Designing an antibody Fv against an MSMEG_0570 family protein

The binder covers a surface formed by parts of two helices, the aromatic-bearing stretch between them, and nearby strand and N-terminal residues. The target is an MSMEG_0570 family nitrogen starvation response protein from Gammaproteobacteria.

Target sequence: MPSVNFTVKWPNGEQIQYYSPSTVIYKYLSMGQCYPSTQFLHQVENGLYAASERIRACYGFACSSAMDNLAMIKHQARLFELSPEDQITVIEMTNK

Starting Fv: VH: QITLKESGPTLVKPTQTLTLTCTVSGFSPTRYYDHWIRQPPGKALEWLGVINYKGETRYNAAFMSRLTITKDNSKNQVVLTMNNMDPVDTATYYCARTVEDRPYLTYWGQGTLVTVSS VL: DIQMTQSPSSLSASVGDRVTITCKASQDIDEYLAWYQQKPGKAPKLLIYDATYRFTGVPDRFSGSGYGTDFTFTISSLQPEDIATYFCQQMYVASWTFGQGTKLEIK

Structure prediction before any mutation:
């Protein structure tokens, strides 16, 4: 299955669904895992870049959907002004 | 729901330019990539190239010097242009479509046989 | 380009038989392989993607396995409507490449 929906619970309690165009994201995120914010942001960025690079290898051009989702995640983290200790939970991961 | 149909000439003389049009019907708001693939009689399928929803293209290196894929989103059409046709280019030509995040050929046209002979 | 080598090139079997077709990639392609069915005069139809996952509406008798370079496609109990040519295809990198096909006939 090439794509994954994953739901993130932010420290303020908001639950937001994002998506990865590749199951490679499972190498970077685990369902039910809670992460310090700096670790989450590092791992999700690496995971979505890897997913985008998977699509690039496949077709020959970058996946805009992966980069859009990464931009949304980074924007959300900036709006919340997270400290390194804030906890972010991956509450659901489902194949699409 | 989504259907693809190839149209264009079925007979082309050597050195001529082939132009095939794929007309896509059915509605989808999702991001699709469109491919051209051919199958010489009795032989394996050959991937020719892909065009994404933004109009960016990638071509099989073996064909890239004489191959162009374009699209017109307002007409739901994807056009293959292949210059300098040769008898070895005789094949059934298919258009096909993938979803951006599902890189497997889900939707296929019926195909059109193009014969290249003098 | 990644070469996809299928075997056998043709196969004859009886209704109810288990049918196995293999596909070997010239380099490691992880799980990024699809299987298609093509009936005479028709376009290919996707059966299996990412080596092991059945596409929507594909009967349970069709299955795939493998990772890396060696892949297997299986029909657990051959049905008369399964007469076709079967192709593997790598979607690991562009340019995409296909196996030469296996023509399946009923005895």

All structures and outcomes here come from computation, not from experiment. Numbering is sequential along each chain. Binder residues are marked VH or VL, and unmarked residues belong to the target.

At the start, VH Y33, VH H35 and VL W96 gather around Y59, while the second VH binding loop lies against F61. The third VL loop hydrogen-bonds to R54, A57 and C58, and the third VH loop reaches S3, Y19 and S65. Each variant is built on and compared with the parent, the best design so far.

1. What follows from VH D101F, VH Y104M and VL M91D together? VH D101 hydrogen-bonds to S3 and rests against Y19 and P21, VH Y104 has no lasting target contact, and the VL M91 backbone bonds to R54. The variant is predicted to bind more weakly, and the parent stays. No reliable pose emerges, so contacts cannot explain the loss or single out a replacement.

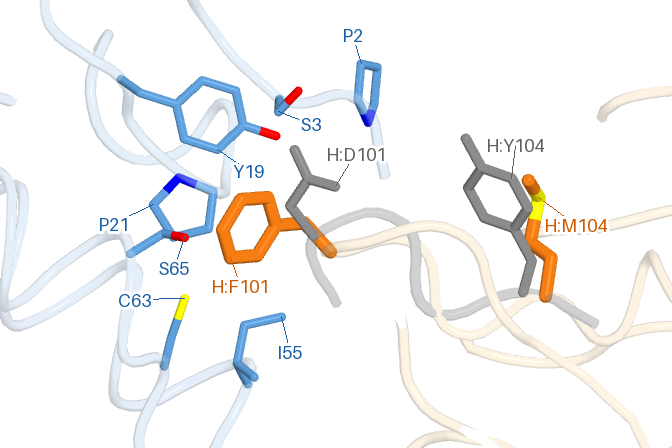
VH D101F and VH Y104M near P2, S3, Y19 and P21, with old side chains gray, new ones orange and target residues blue. Dashes in these pictures mark polar contacts in a single prediction; the text counts only contacts that most of the models share.

2. How do VH N52D, VH R58G and VH P103A fare? VH N52 touches F61, VH R58 touches F61 and bonds to the G60 backbone, and VH P103 lies against C58 and Y59. Predicted binding is about unchanged, and the variant is not kept. VH D52 still meets F61, but the glycine and alanine only graze the target. VH T98 loses Y59 as VH V50 gains it, and VH K54 takes over a bond to S64 from VH Y53, so gains may offset losses.

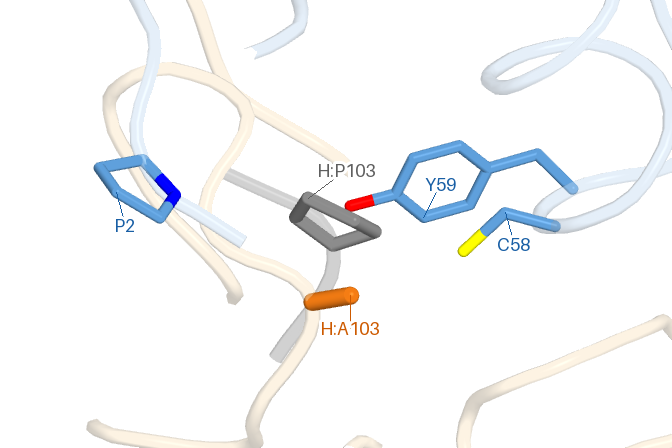
VH P103A beside P2, C58 and Y59.

3. What does VH N52Y do alone, where the asparagine touches only F61? It is predicted to improve binding and becomes the parent. The tyrosine spans F61 and C63, suggesting that a broad ring covers this nonpolar patch better than a short amide. Elsewhere, VH E100 gains P21 and I55 and VL V93 gains A57, though some contacts lapse, including the bond from VH Y53 to S64.

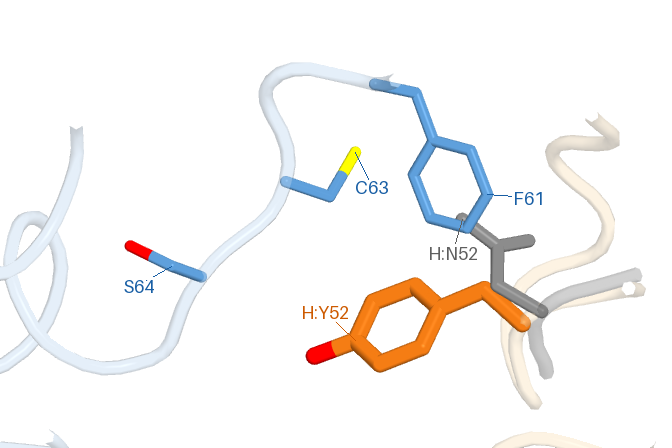
VH N52Y with F61, C63 and S64.

4. What happens with VH E56N, VH E100R and VH P103G? In the parent, VH E56 lies against F61 and C63, VH E100 touches P21 and I55 and bonds to S65, and VH P103 meets C58 and Y59. The set is predicted to impair binding severely and is dropped. The complex has no dependable pose. Reversing a charge while exchanging rigid proline for flexible glycine may unsettle the third VH loop, but the effects cannot be separated.

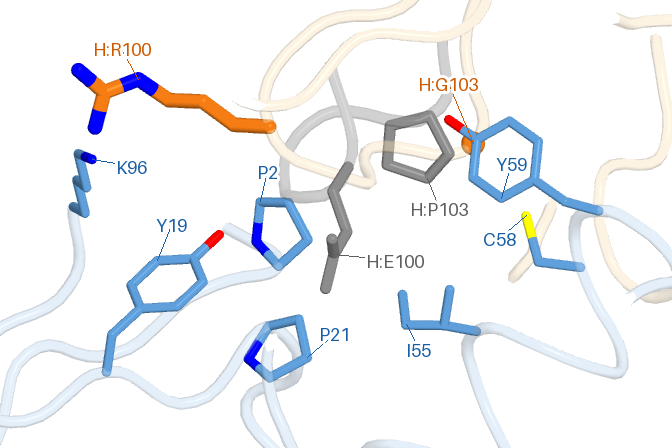
VH E100R and VH P103G overlaid on the parent's pose, near P21, I55, C58 and Y59.

5. How does binding respond to VH Y52S, VH E56L and VL A94M? Both original VH residues contact F61 and C63, while VL A94 touches Y59 and forms backbone hydrogen bonds with A57 and C58. The variant is predicted to bind more weakly and is set aside. Both new VH residues keep F61 but lose C63, and VL M94 touches C58 without bonding to it. Losing the ring gained in variant 3 plausibly contributes, as may the missing backbone bond.

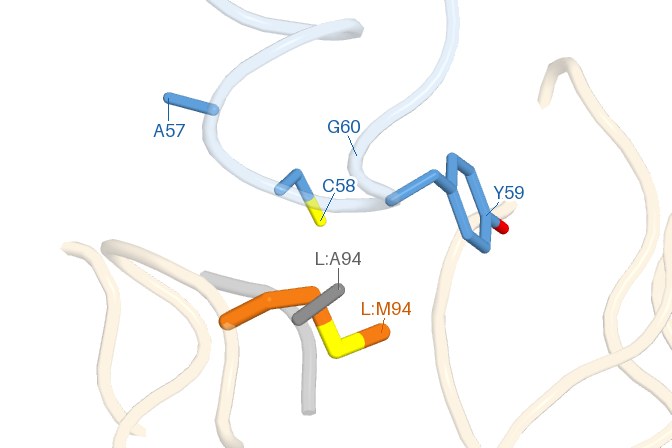
VL A94M alongside A57, C58, Y59 and G60.

6. What comes of shortening side chains with VH E56D, VH R58G and VH E100D? VH E56 covers F61 and C63, VH R58 holds G60 and F61, and VH E100 reaches P21, I55 and S65. The combination is predicted to boost binding greatly and becomes the parent. VH D56 keeps F61 and hydrogen-bonds to both the backbone and side chain of S64, while VH Y52 gains a bond to S65. VH G58 and VH D100 hardly reach the target, and bonds from VH T98 and VH V99 to Y59 disappear. Shorter side chains may let the second VH loop settle against the serines, though no single replacement can be credited.

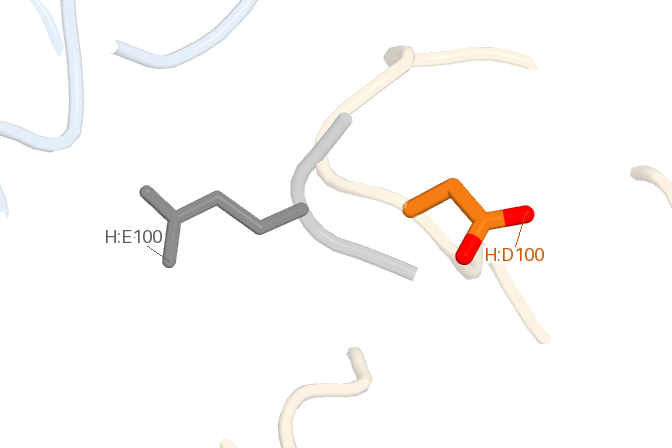
VH E100D, with the earlier binder overlaid on the variant's pose and no target residue near enough to draw.

7. Does VL V93Y matter, where the valine rests on A57? Predicted binding stays about level, and the valine is retained. The tyrosine also meets only A57, while a few contacts elsewhere fade, including that of VL W96 with C58. The larger ring apparently finds no additional surface to cover.

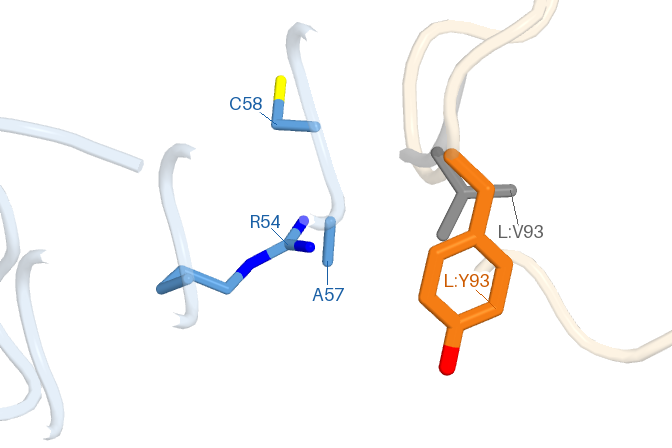
VL V93Y near R54, A57 and C58.

8. What is the effect of VH D101F alone, now that the aspartate hydrogen-bonds to both S3 and Y19? It is predicted to diminish binding sharply, so the parent stands. The phenylalanine touches Y19, P21, I55 and C63 but makes neither bond. VH H35 and VH V50 also lose Y59, and VH Y52 loses its bond to S65. The aspartate probably provides a polar anchor that positions the wider interface, which extra nonpolar contact does not replace.

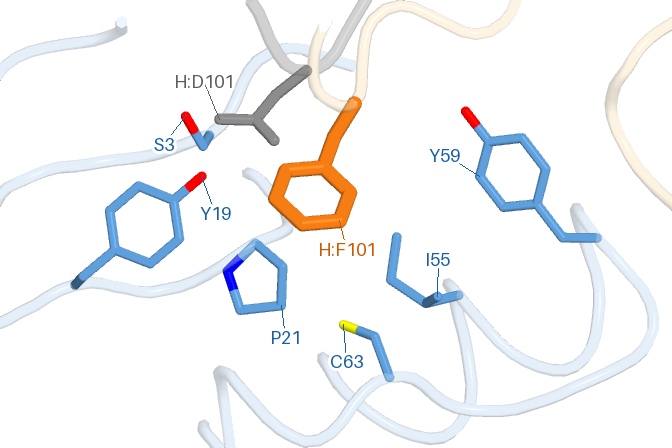
VH D101F among S3, Y19, P21, I55 and C63.

9. What does removing a hydroxyl with VH Y33F do, where the tyrosine sits against Y59 and F61? The variant is predicted to bind more weakly and is not adopted. Phenylalanine keeps both ring contacts, although VH R102 loses P2 and VL Y32 loses its bond to the M1 backbone. The hydroxyl seems to matter, but the local contacts do not show why.

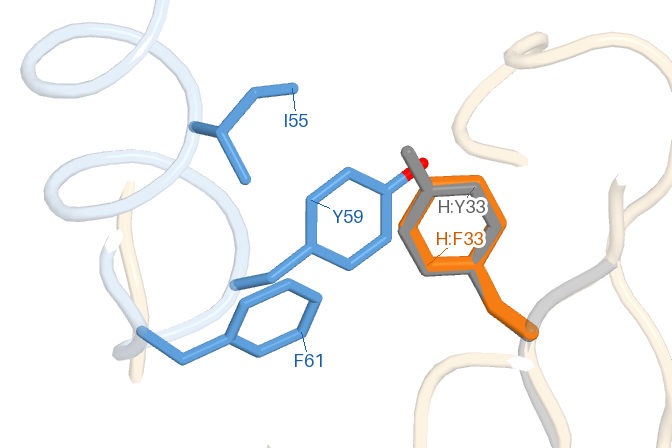
VH Y33F with I55, Y59 and F61.

10. How do VH K54R, VL E31N and VL A94S compare with the parent? VH K54 touches S64 and S65 and forms a salt bridge with D68, VL E31 has no persistent contact, and VL A94 touches Y59 and bonds to the A57 and C58 backbones. Binding is predicted to be much the same, and none is carried forward. The arginine preserves the salt bridge and adds a bond to S64, while the serine keeps the alanine's contacts. These replacements appear to do the same jobs as the originals.

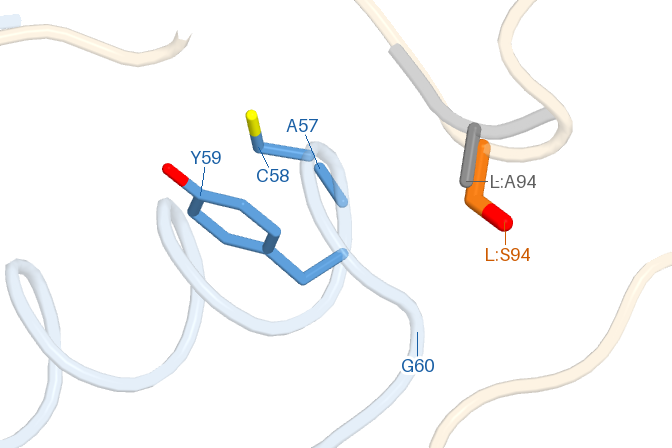
VL A94S beside A57, C58, Y59 and G60.

11. What results from combining VH K54R, VH T57K and VH D101F? VH K54 pairs with D68, VH T57 only skims G60 and F61, and VH D101 bonds to S3 and Y19. This variant is predicted to bind far more weakly and is discarded. The arginine keeps the salt bridge and VH K57 remains peripheral, but VH F101 now touches only K96. Loss of the aspartate is the likeliest cause, since that replacement did comparable harm alone in variant 8.

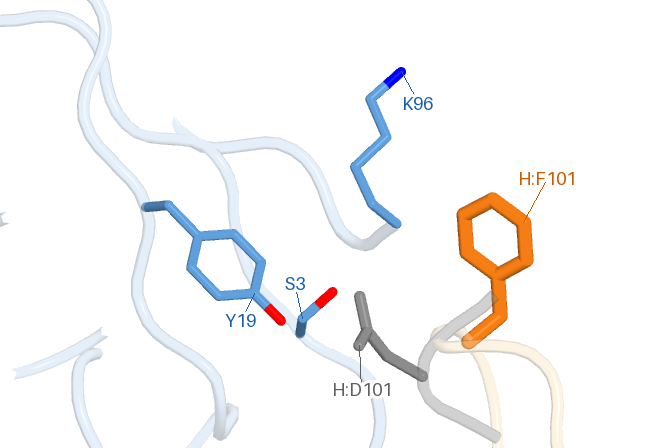
VH D101F with S3, Y19 and K96.

12. What does VL A94S do by itself, where the alanine touches Y59 and pairs with the A57 and C58 backbones? It leaves predicted binding essentially unchanged, and the alanine stays. Serine preserves those contacts, although VL Y32 loses its bond to M1 and VL V93 loses A57. Because the bonds at this position use the main chain, either small side chain can probably support them.

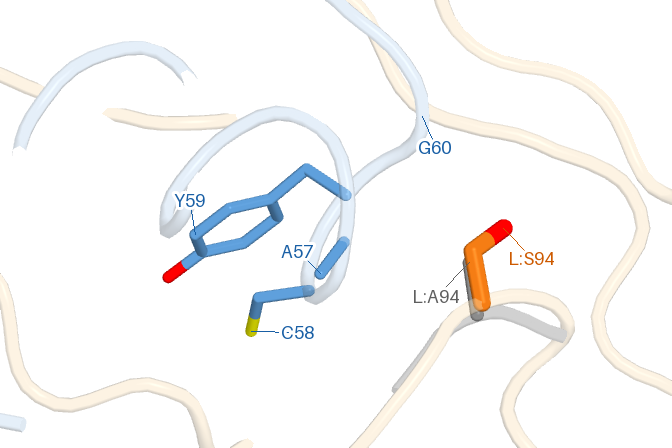
VL A94S against the target stretch from A57 to G60.

13. Does VH T57M change anything, where the threonine just brushes G60 and F61? Predicted binding is about equal to that of the parent, which is retained. Methionine makes the same marginal contact, as lysine does in variant 11, suggesting that extra length here does not bring a side chain into the interface.

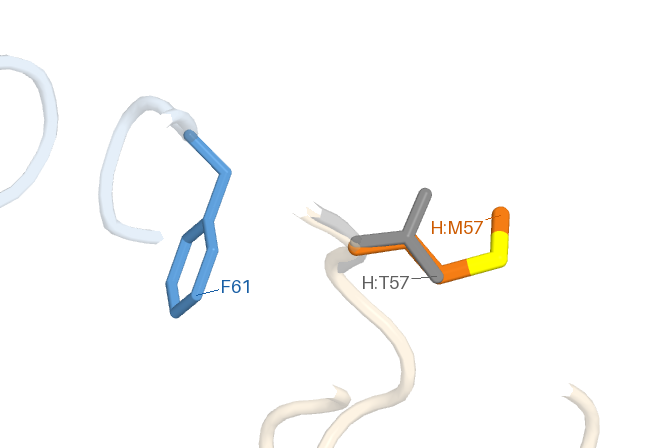
VH T57M near F61.

14. What do VH Y33N, VH P103A and VL A94P do together? VH Y33 lies against Y59 and F61, VH P103 meets M1 and C58, and VL A94 bonds to A57 and C58. They are predicted to impair binding greatly and are not kept. Without a trustworthy pose, any explanation rests on chemistry: asparagine lacks the aromatic face, alanine may loosen the third VH loop, and proline has no backbone NH to donate to the target.

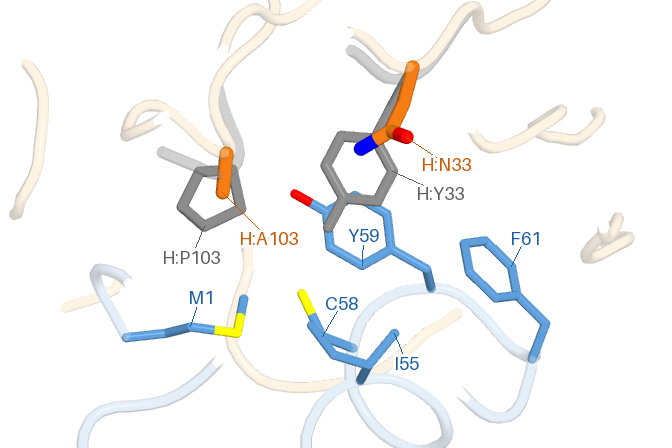
VH P103A and VH Y33N overlaid on the parent's pose, near M1, C58, Y59 and F61.

15. How does the design respond to VH R31T, VH Y33N and VH Y53F? VH R31 rests on Y19, VH Y33 on Y59 and F61, and VH Y53 scarcely reaches S65. The set is predicted to diminish binding greatly, and the parent stays. Again no pose is dependable. VH Y33N is a reasonable suspect, given variants 9 and 14, but it is never tested alone.

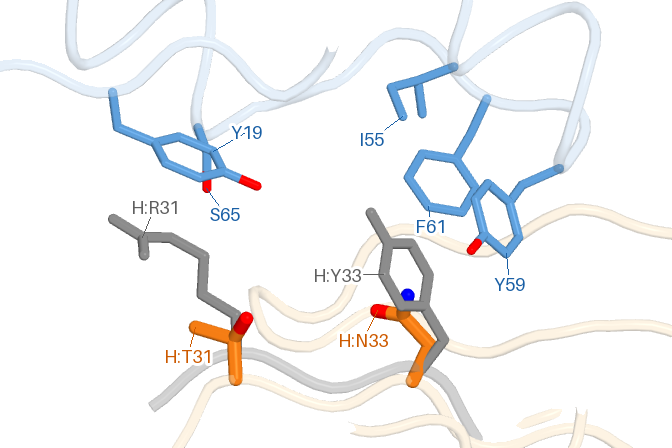
VH Y33N and VH R31T overlaid on the parent's pose, near Y19, Y59, F61 and S65.

The best design overall is variant 6, which carries VH N52Y, VH E56D, VH R58G and VH E100D and is predicted to bind far more tightly than the start.

Final Fv: VH: QITLKESGPTLVKPTQTLTLTCTVSGFSPTRYYDHWIRQPPGKALEWLGVIYYKGDTGYNAAFMSRLTITKDNSKNQVVLTMNNMDPVDTATYYCARTVDDRPYLTYWGQGTLVTVSS VL: DIQMTQSPSSLSASVGDRVTITCKASQDIDEYLAWYQQKPGKAPKLLIYDATYRFTGVPDRFSGSGYGTDFTFTISSLQPEDIATYFCQQMYVASWTFGQGTKLEIK

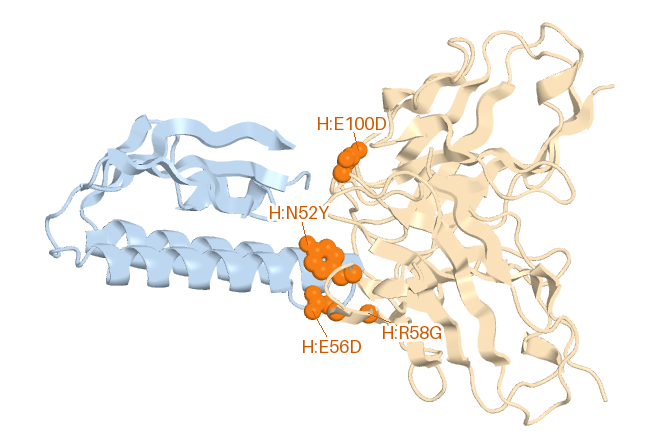
The whole final complex, with the target pale blue, the binder pale orange and side chains that differ from the start as orange spheres.

The predictions favor a binder that surrounds Y59 and F61 with rings and secures the edges with hydrogen bonds. Single replacements give the clearest support: tyrosine at VH 52 to cover F61 and C63, tyrosine over phenylalanine at VH 33, and aspartate at VH 101 to bond with S3 and Y19. VH H35, VH V50 and VL W96 complete the modelled surround of Y59, though they are never varied.

Aspartate at VH 56, bonding to S64, is favored in combination with glycine at VH 58 and aspartate at VH 100. Either lysine or arginine at VH 54 can pair with D68, and alanine or serine at VL 94 preserves the backbone bonds to A57 and C58. The larger side chains tried at VH 57 and VL 93 bring no predicted gain.

Above all, the predictions argue against phenylalanine at VH 101 and against giving up tyrosine at VH 33. Methionine or proline at VL 94, and arginine at VH 100 with glycine at VH 103, also look unfavorable, although that evidence comes only from combined replacements.